Mutating a nanobody against ribosomal protein bS20

The starting design is a 112-residue nanobody (VHH) with no reliably predicted way of sitting on its target, the small ribosomal subunit protein bS20 from Thermodesulfobacteriota. All structures and outcomes here are computed, so statements about binding describe the predicted quality of an interface, untested by experiment.

Target sequence: MAKRIKSGIKQHRQSLKRRDRNTVVKSDLKSQVKKINTVINSGDLNAAGAVLIETEAKLKKAASKGVISKKTASRKTGRLAKRVHQLSKSASAPAS

Starting design: EVQLVESGGGLVQAGGSLRLSCVASGITLRNSYNAWYRQPPGNERDWVATIRDDFIDYADSVKGRFTVSRDNAKNTLYLQMNSLEPEDTATYYCWDLRNGIWGQGTLVTVSS

Residues are numbered sequentially along each chain, without an antibody numbering scheme. Mutations are always in the binder, whose three variable loops are CDR1, CDR2 and CDR3. Each variant is made from the incumbent, the best design so far, and compared with it.

Variant 1. R52→E + F55→L reverses a charge in CDR2 and replaces a nearby aromatic ring with a smaller aliphatic side chain. Without a dependable starting pose, neither old residue has contacts to assign. Predicted binding is weaker, and the starting design remains the incumbent. The variant has no dependable pose either, so contacts cannot explain the loss.

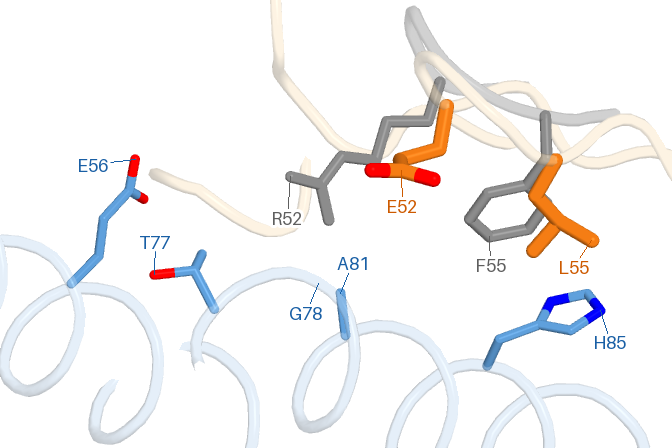
R52→E + F55→L, with old side chains in gray, new ones in orange and target residues E56, T77, G78, A81 and H85 in blue. Each close-up shows one of several predicted models, with close polar atoms joined by dashes; some don't hold up in repeat predictions, and the text doesn't count them.

Variant 2. T50→L + D57→L turns two small polar residues of CDR2 into leucines. It scores below the incumbent and is dropped. Its placement is still uncertain. Leucine's side chain cannot form hydrogen bonds, so lost polar interactions are one possible cause.

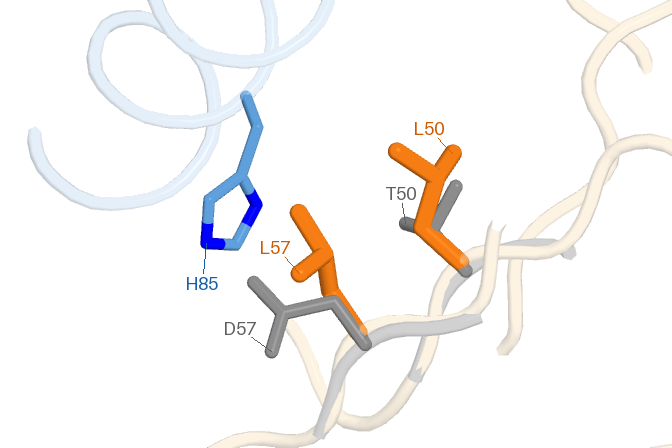
T50→L + D57→L near target H85, with the old binder laid onto the new pose.

Variant 3. T50→Q + W95→M puts a longer polar side chain in CDR2 and trades a bulky CDR3 ring for flexible methionine. The pair is predicted to be harmless, but brings no gain and is not kept. With neither design convincingly docked, the tie says little about either position.

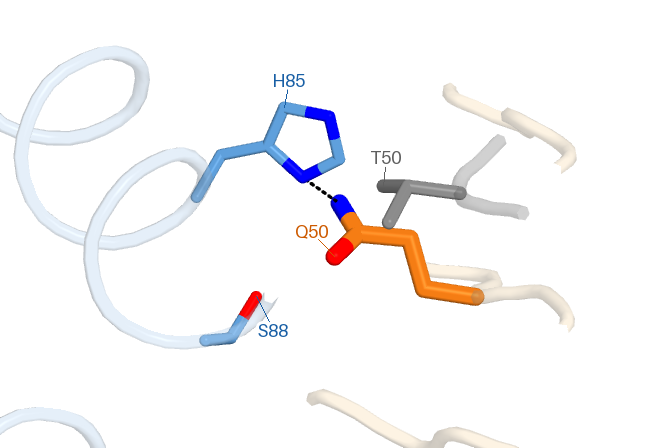
T50→Q beside target H85 and S88.

Variant 4. N34→S + D53→N shortens a polar side chain in CDR1 and removes a negative charge from CDR2. Predicted binding is about the same, and the incumbent stays. Both mutations are chemically mild, and no clear binding mode emerges.

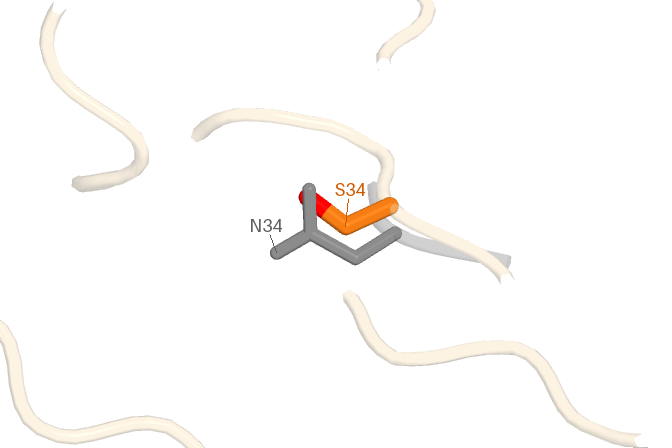
N34→S, with no target residue close enough to be drawn.

Variant 5. T50→H + D57→Y installs two rings in CDR2, both able to form hydrogen bonds. This is predicted to diminish binding and is discarded. The pose remains unresolved, so added bulk and the loss of the acidic group are only candidate explanations.

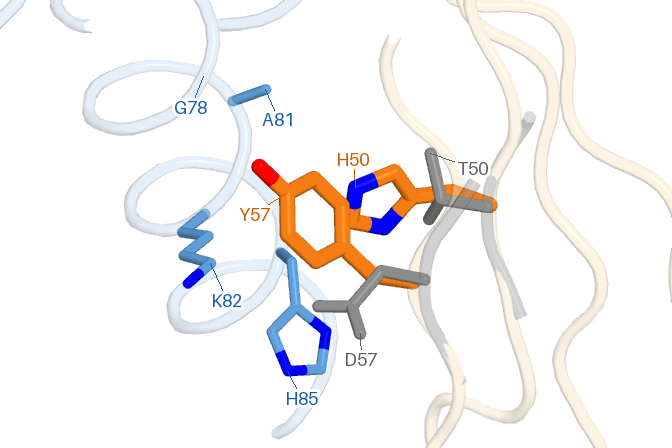
T50→H + D57→Y with target G78, A81, K82 and H85, the old binder laid onto the new pose.

Variant 6. L97→D replaces a hydrophobic CDR3 residue with a charged one of similar shape. The mutation is predicted to be harmful, so L97 stays. There are no trustworthy contacts to inspect, although the cost of taking a carboxylate out of water would fit a position that prefers a nonpolar side chain.

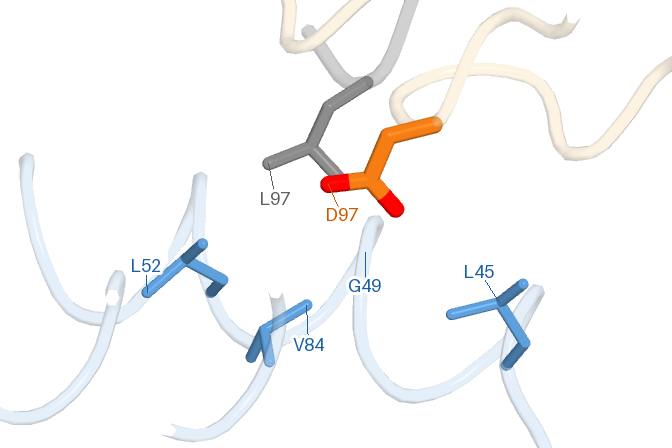
L97→D among target L45, G49, L52 and V84.

Variant 7. F55→N exchanges the CDR2 phenyl ring for a small amide. Predicted binding is weaker, and the variant is set aside, again without a settled pose. Both variants that remove F55 have lost ground, which suggests that the ring is useful, though only this one isolates the position.

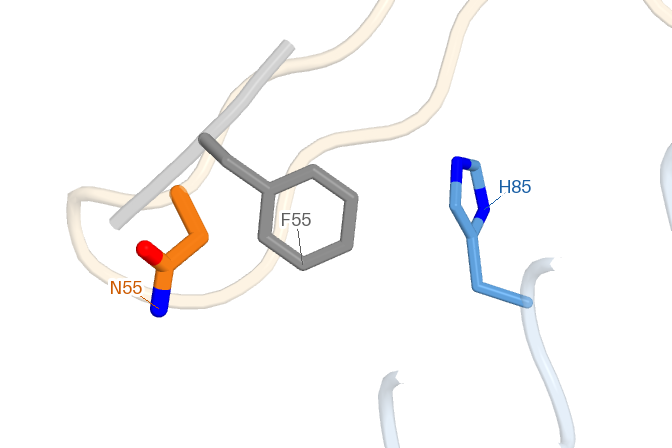
F55→N next to target H85.

Variant 8. Y33→N + D57→N removes an aromatic ring from CDR1 and a negative charge from CDR2. The variant scores below the incumbent and is not carried forward. It cannot be placed reliably, and either mutation could be responsible.

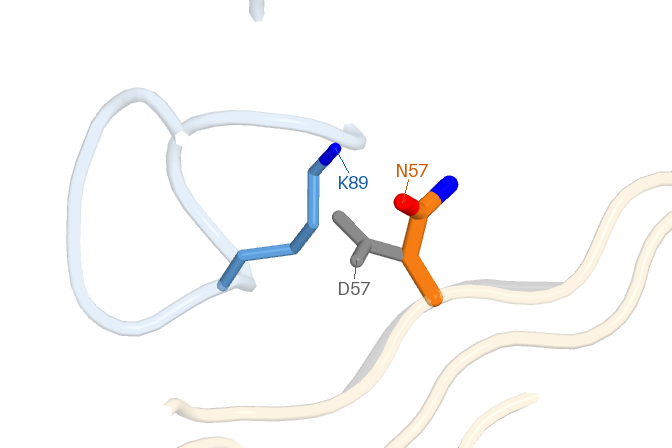
D57→N near target K89, with the old binder laid onto the new pose.

Variant 9. D57→E keeps the CDR2 charge and extends it by one methylene group. It is predicted to destabilize the complex, leaving the starting design in place. No firm contacts account for this. Still, leucine, tyrosine, asparagine and glutamate at position 57 have all appeared in losing variants, so aspartate's length may matter along with its charge.

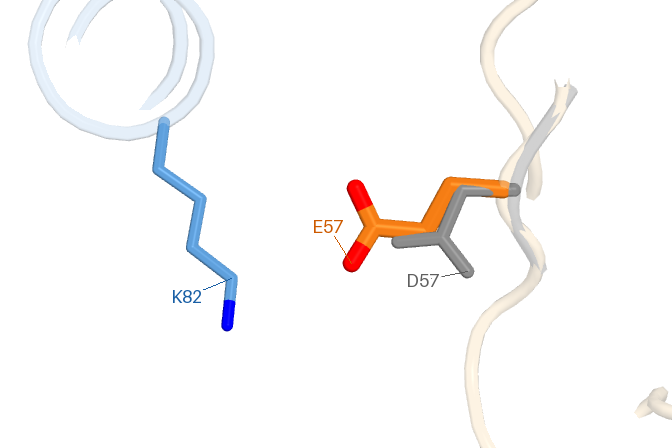
D57→E near target K82, with the old binder laid onto the new pose.

Variant 10. L97→I + R98→Y changes the branching of one CDR3 side chain and replaces its positively charged neighbor with an aromatic ring. Neither old residue has assignable contacts. Predicted binding is far stronger, and this becomes the incumbent. A credible pose now appears: Y98 rests against target L52 and I53 and hydrogen-bonds to target E56, while I97 only grazes target G49 and V84. Tyrosine plausibly suits this patch because it offers a ring to the hydrophobic residues and a hydroxyl to the acid beside them. The mutations arrive together, however, so the gain belongs to the pair.

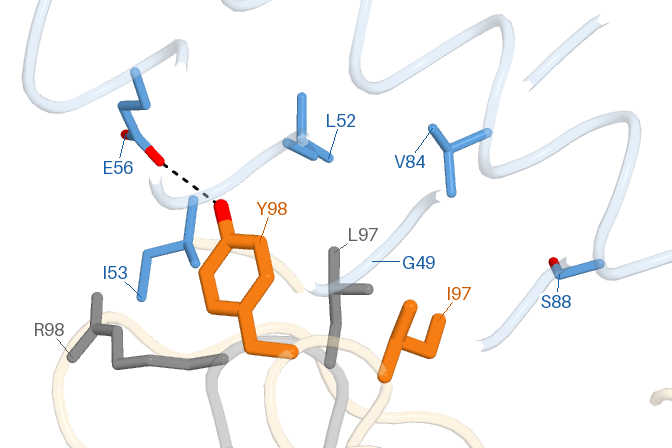
L97→I + R98→Y with target G49, L52, I53, E56, V84 and S88.

Variant 11. Y33→F removes a hydroxyl from CDR1. The tyrosine lies against target L52, A81, V84 and H85 and hydrogen-bonds to the backbone of target A81 and H85. The mutation is predicted to boost binding and is kept. F33 meets the same residues without those hydrogen bonds, and binder Y98 gains packing against target E56. A likely reason is that this largely nonpolar site favors a plain ring. Backbone groups in a helix usually have partners already, so an extra hydrogen bond may not repay the cost of burying a hydroxyl.

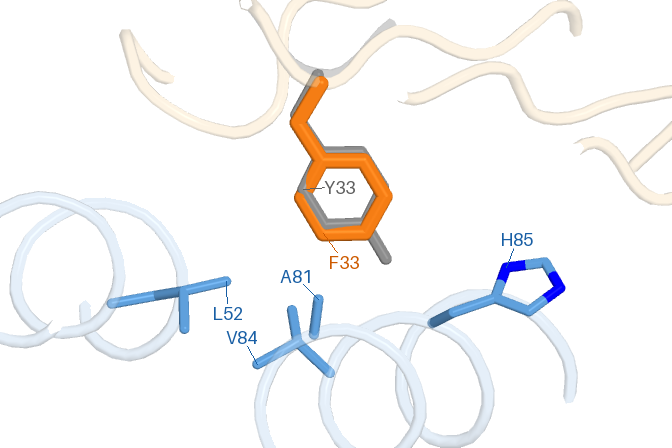
Y33→F against target L52, A81, V84 and H85.

Variant 12. F33→D + Y98→N substitutes short polar side chains for two rings. F33 contacts target L52, A81, V84 and H85, while Y98 covers target L52, I53 and E56, hydrogen-bonding to that glutamate. The variant scores far below the incumbent and is rejected. It no longer has a reliable pose. The rings probably form a shared hydrophobic anchor around target L52, though their separate contributions cannot be read from a double mutation.

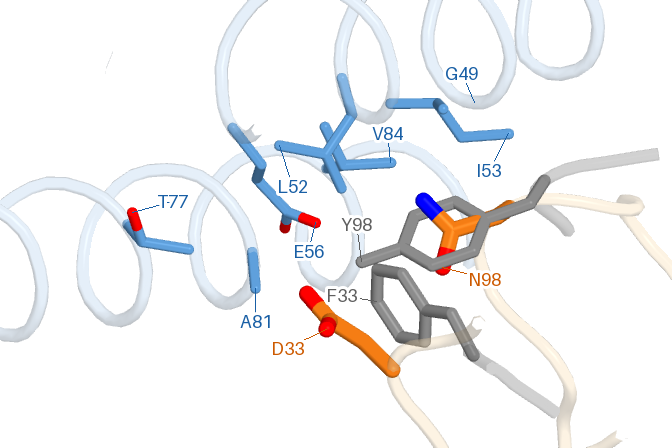
F33→D + Y98→N with target residues including L52, I53, E56, A81 and V84.

Variant 13. I97→Q + Y98→T puts an amide where isoleucine brushes target G49 and V84, and a small alcohol where tyrosine engages target L52, I53 and E56. Predicted binding is much weaker, so the incumbent holds. The docking again becomes uncertain. Threonine has a hydroxyl but lacks tyrosine's reach and broad face. Loss of Y98 is common to this variant and the previous one, which suggests a cause without isolating it.

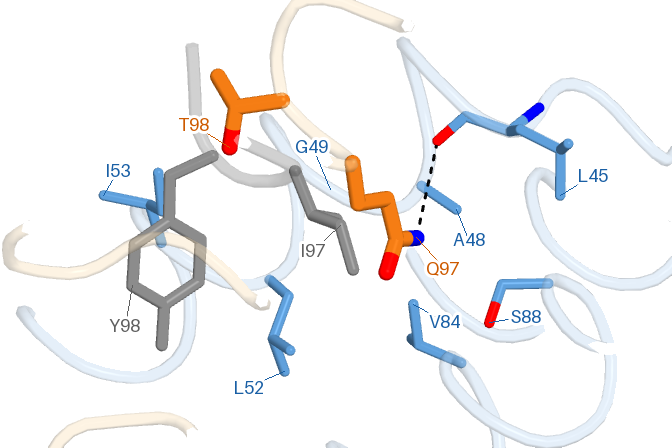
I97→Q + Y98→T with target residues including L45, G49, L52, I53 and V84.

Variant 14. W95→V + G100→Y takes one ring out of CDR3 and adds another further along. W95 makes only glancing contact with target L45, N46 and P94, as G100 does with target N46. The pair is predicted to stabilize the complex and gives the new incumbent. V95 has no persistent contact with the target, but Y100 settles against target L45 and N46. Aromatic bulk may be better placed at position 100, although a benefit from shrinking residue 95 is also possible.

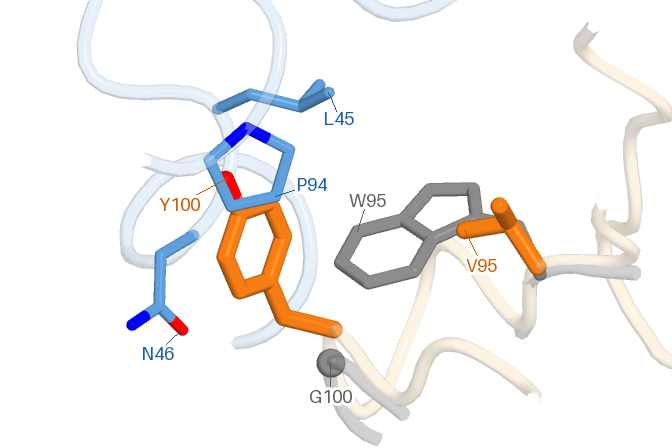
W95→V + G100→Y near target L45, N46 and P94.

Variant 15. F33→Y + I97→K restores the CDR1 hydroxyl and adds a positive charge to CDR3. In the incumbent, F33 sits against target L52, A81, V84 and H85, and I97 lightly touches target L45, G49, V84 and S88. The combination is predicted to be very harmful and is dropped. No dependable pose survives. Since Y33 was compatible with docking in variant 10, lysine is the likelier culprit, perhaps because its charge faces a mostly nonpolar surface. That reading fits the losses with D97 and Q97, though variant 11 suggests that the tyrosine also costs something.

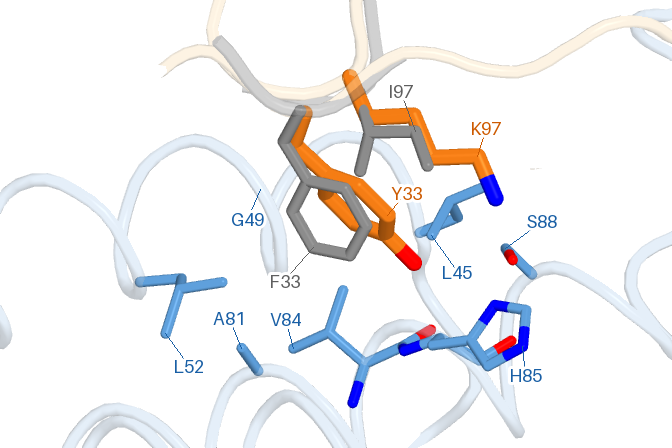
F33→Y + I97→K with target L45, G49, L52, A81, V84, H85 and S88, the variant laid onto the earlier design's pose.

Variant 16. S32→N enlarges a polar CDR1 residue that has no consistent contact with the target. Predicted binding is essentially unchanged, and the incumbent is retained. N32 finds no lasting partner either, which probably explains the tie.

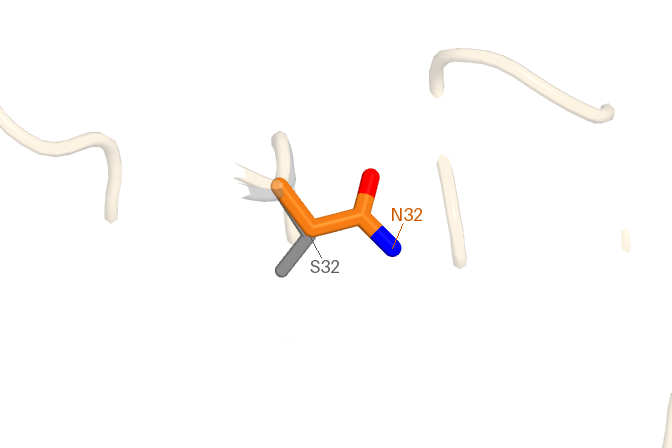
S32→N, with no target residue near enough to be shown.

The best design overall is variant 14, which carries Y33→F + W95→V + L97→I + R98→Y + G100→Y. Its predicted binding is far stronger than that of the starting design, and its interface is modelled with moderate confidence.

Final design: EVQLVESGGGLVQAGGSLRLSCVASGITLRNSFNAWYRQPPGNERDWVATIRDDFIDYADSVKGRFTVSRDNAKNTLYLQMNSLEPEDTATYYCVDIYNYIWGQGTLVTVSS

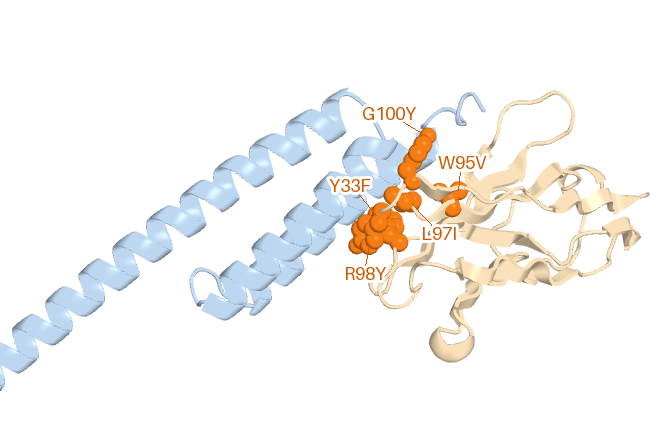
The whole final complex, with the target in pale blue, the binder in pale orange and side chains that differ from the start as orange spheres.

The predictions favor a binder that lays aromatic side chains across two helical stretches of bS20. At binder position 33 they prefer phenylalanine to tyrosine, with the ring bridging target L52 on one stretch and A81, V84 and H85 on the other. Tyrosine suits position 98, where it packs against target L52 and I53 and hydrogen-bonds to target E56. Another tyrosine at position 100, tested only together with V95, extends the interface to target L45 and N46.

They also favor keeping the original CDR2, whose contacts in the final model suggest reasons for the early losses. Binder R52 forms a salt bridge with target E56, which a glutamate would be expected to repel. The ring of binder F55 lies over target A81, K82 and H85. Binder T50 and D57 both hydrogen-bond to target H85, and D57 also pairs with target K89. Untested framework residues complete the surface: binder Y37 hydrogen-bonds to the backbone of target S88, binder W47 meets target H85 and K89, and binder R45 and W102 rest against target P94.

The changes to avoid, as far as the predictions go, are swapping the rings at binder positions 33, 55 and 98 for small polar side chains, altering D57 even to glutamate, and putting a charged or polar residue at position 97. That position appears to need a nonpolar side chain such as isoleucine, however light its contacts.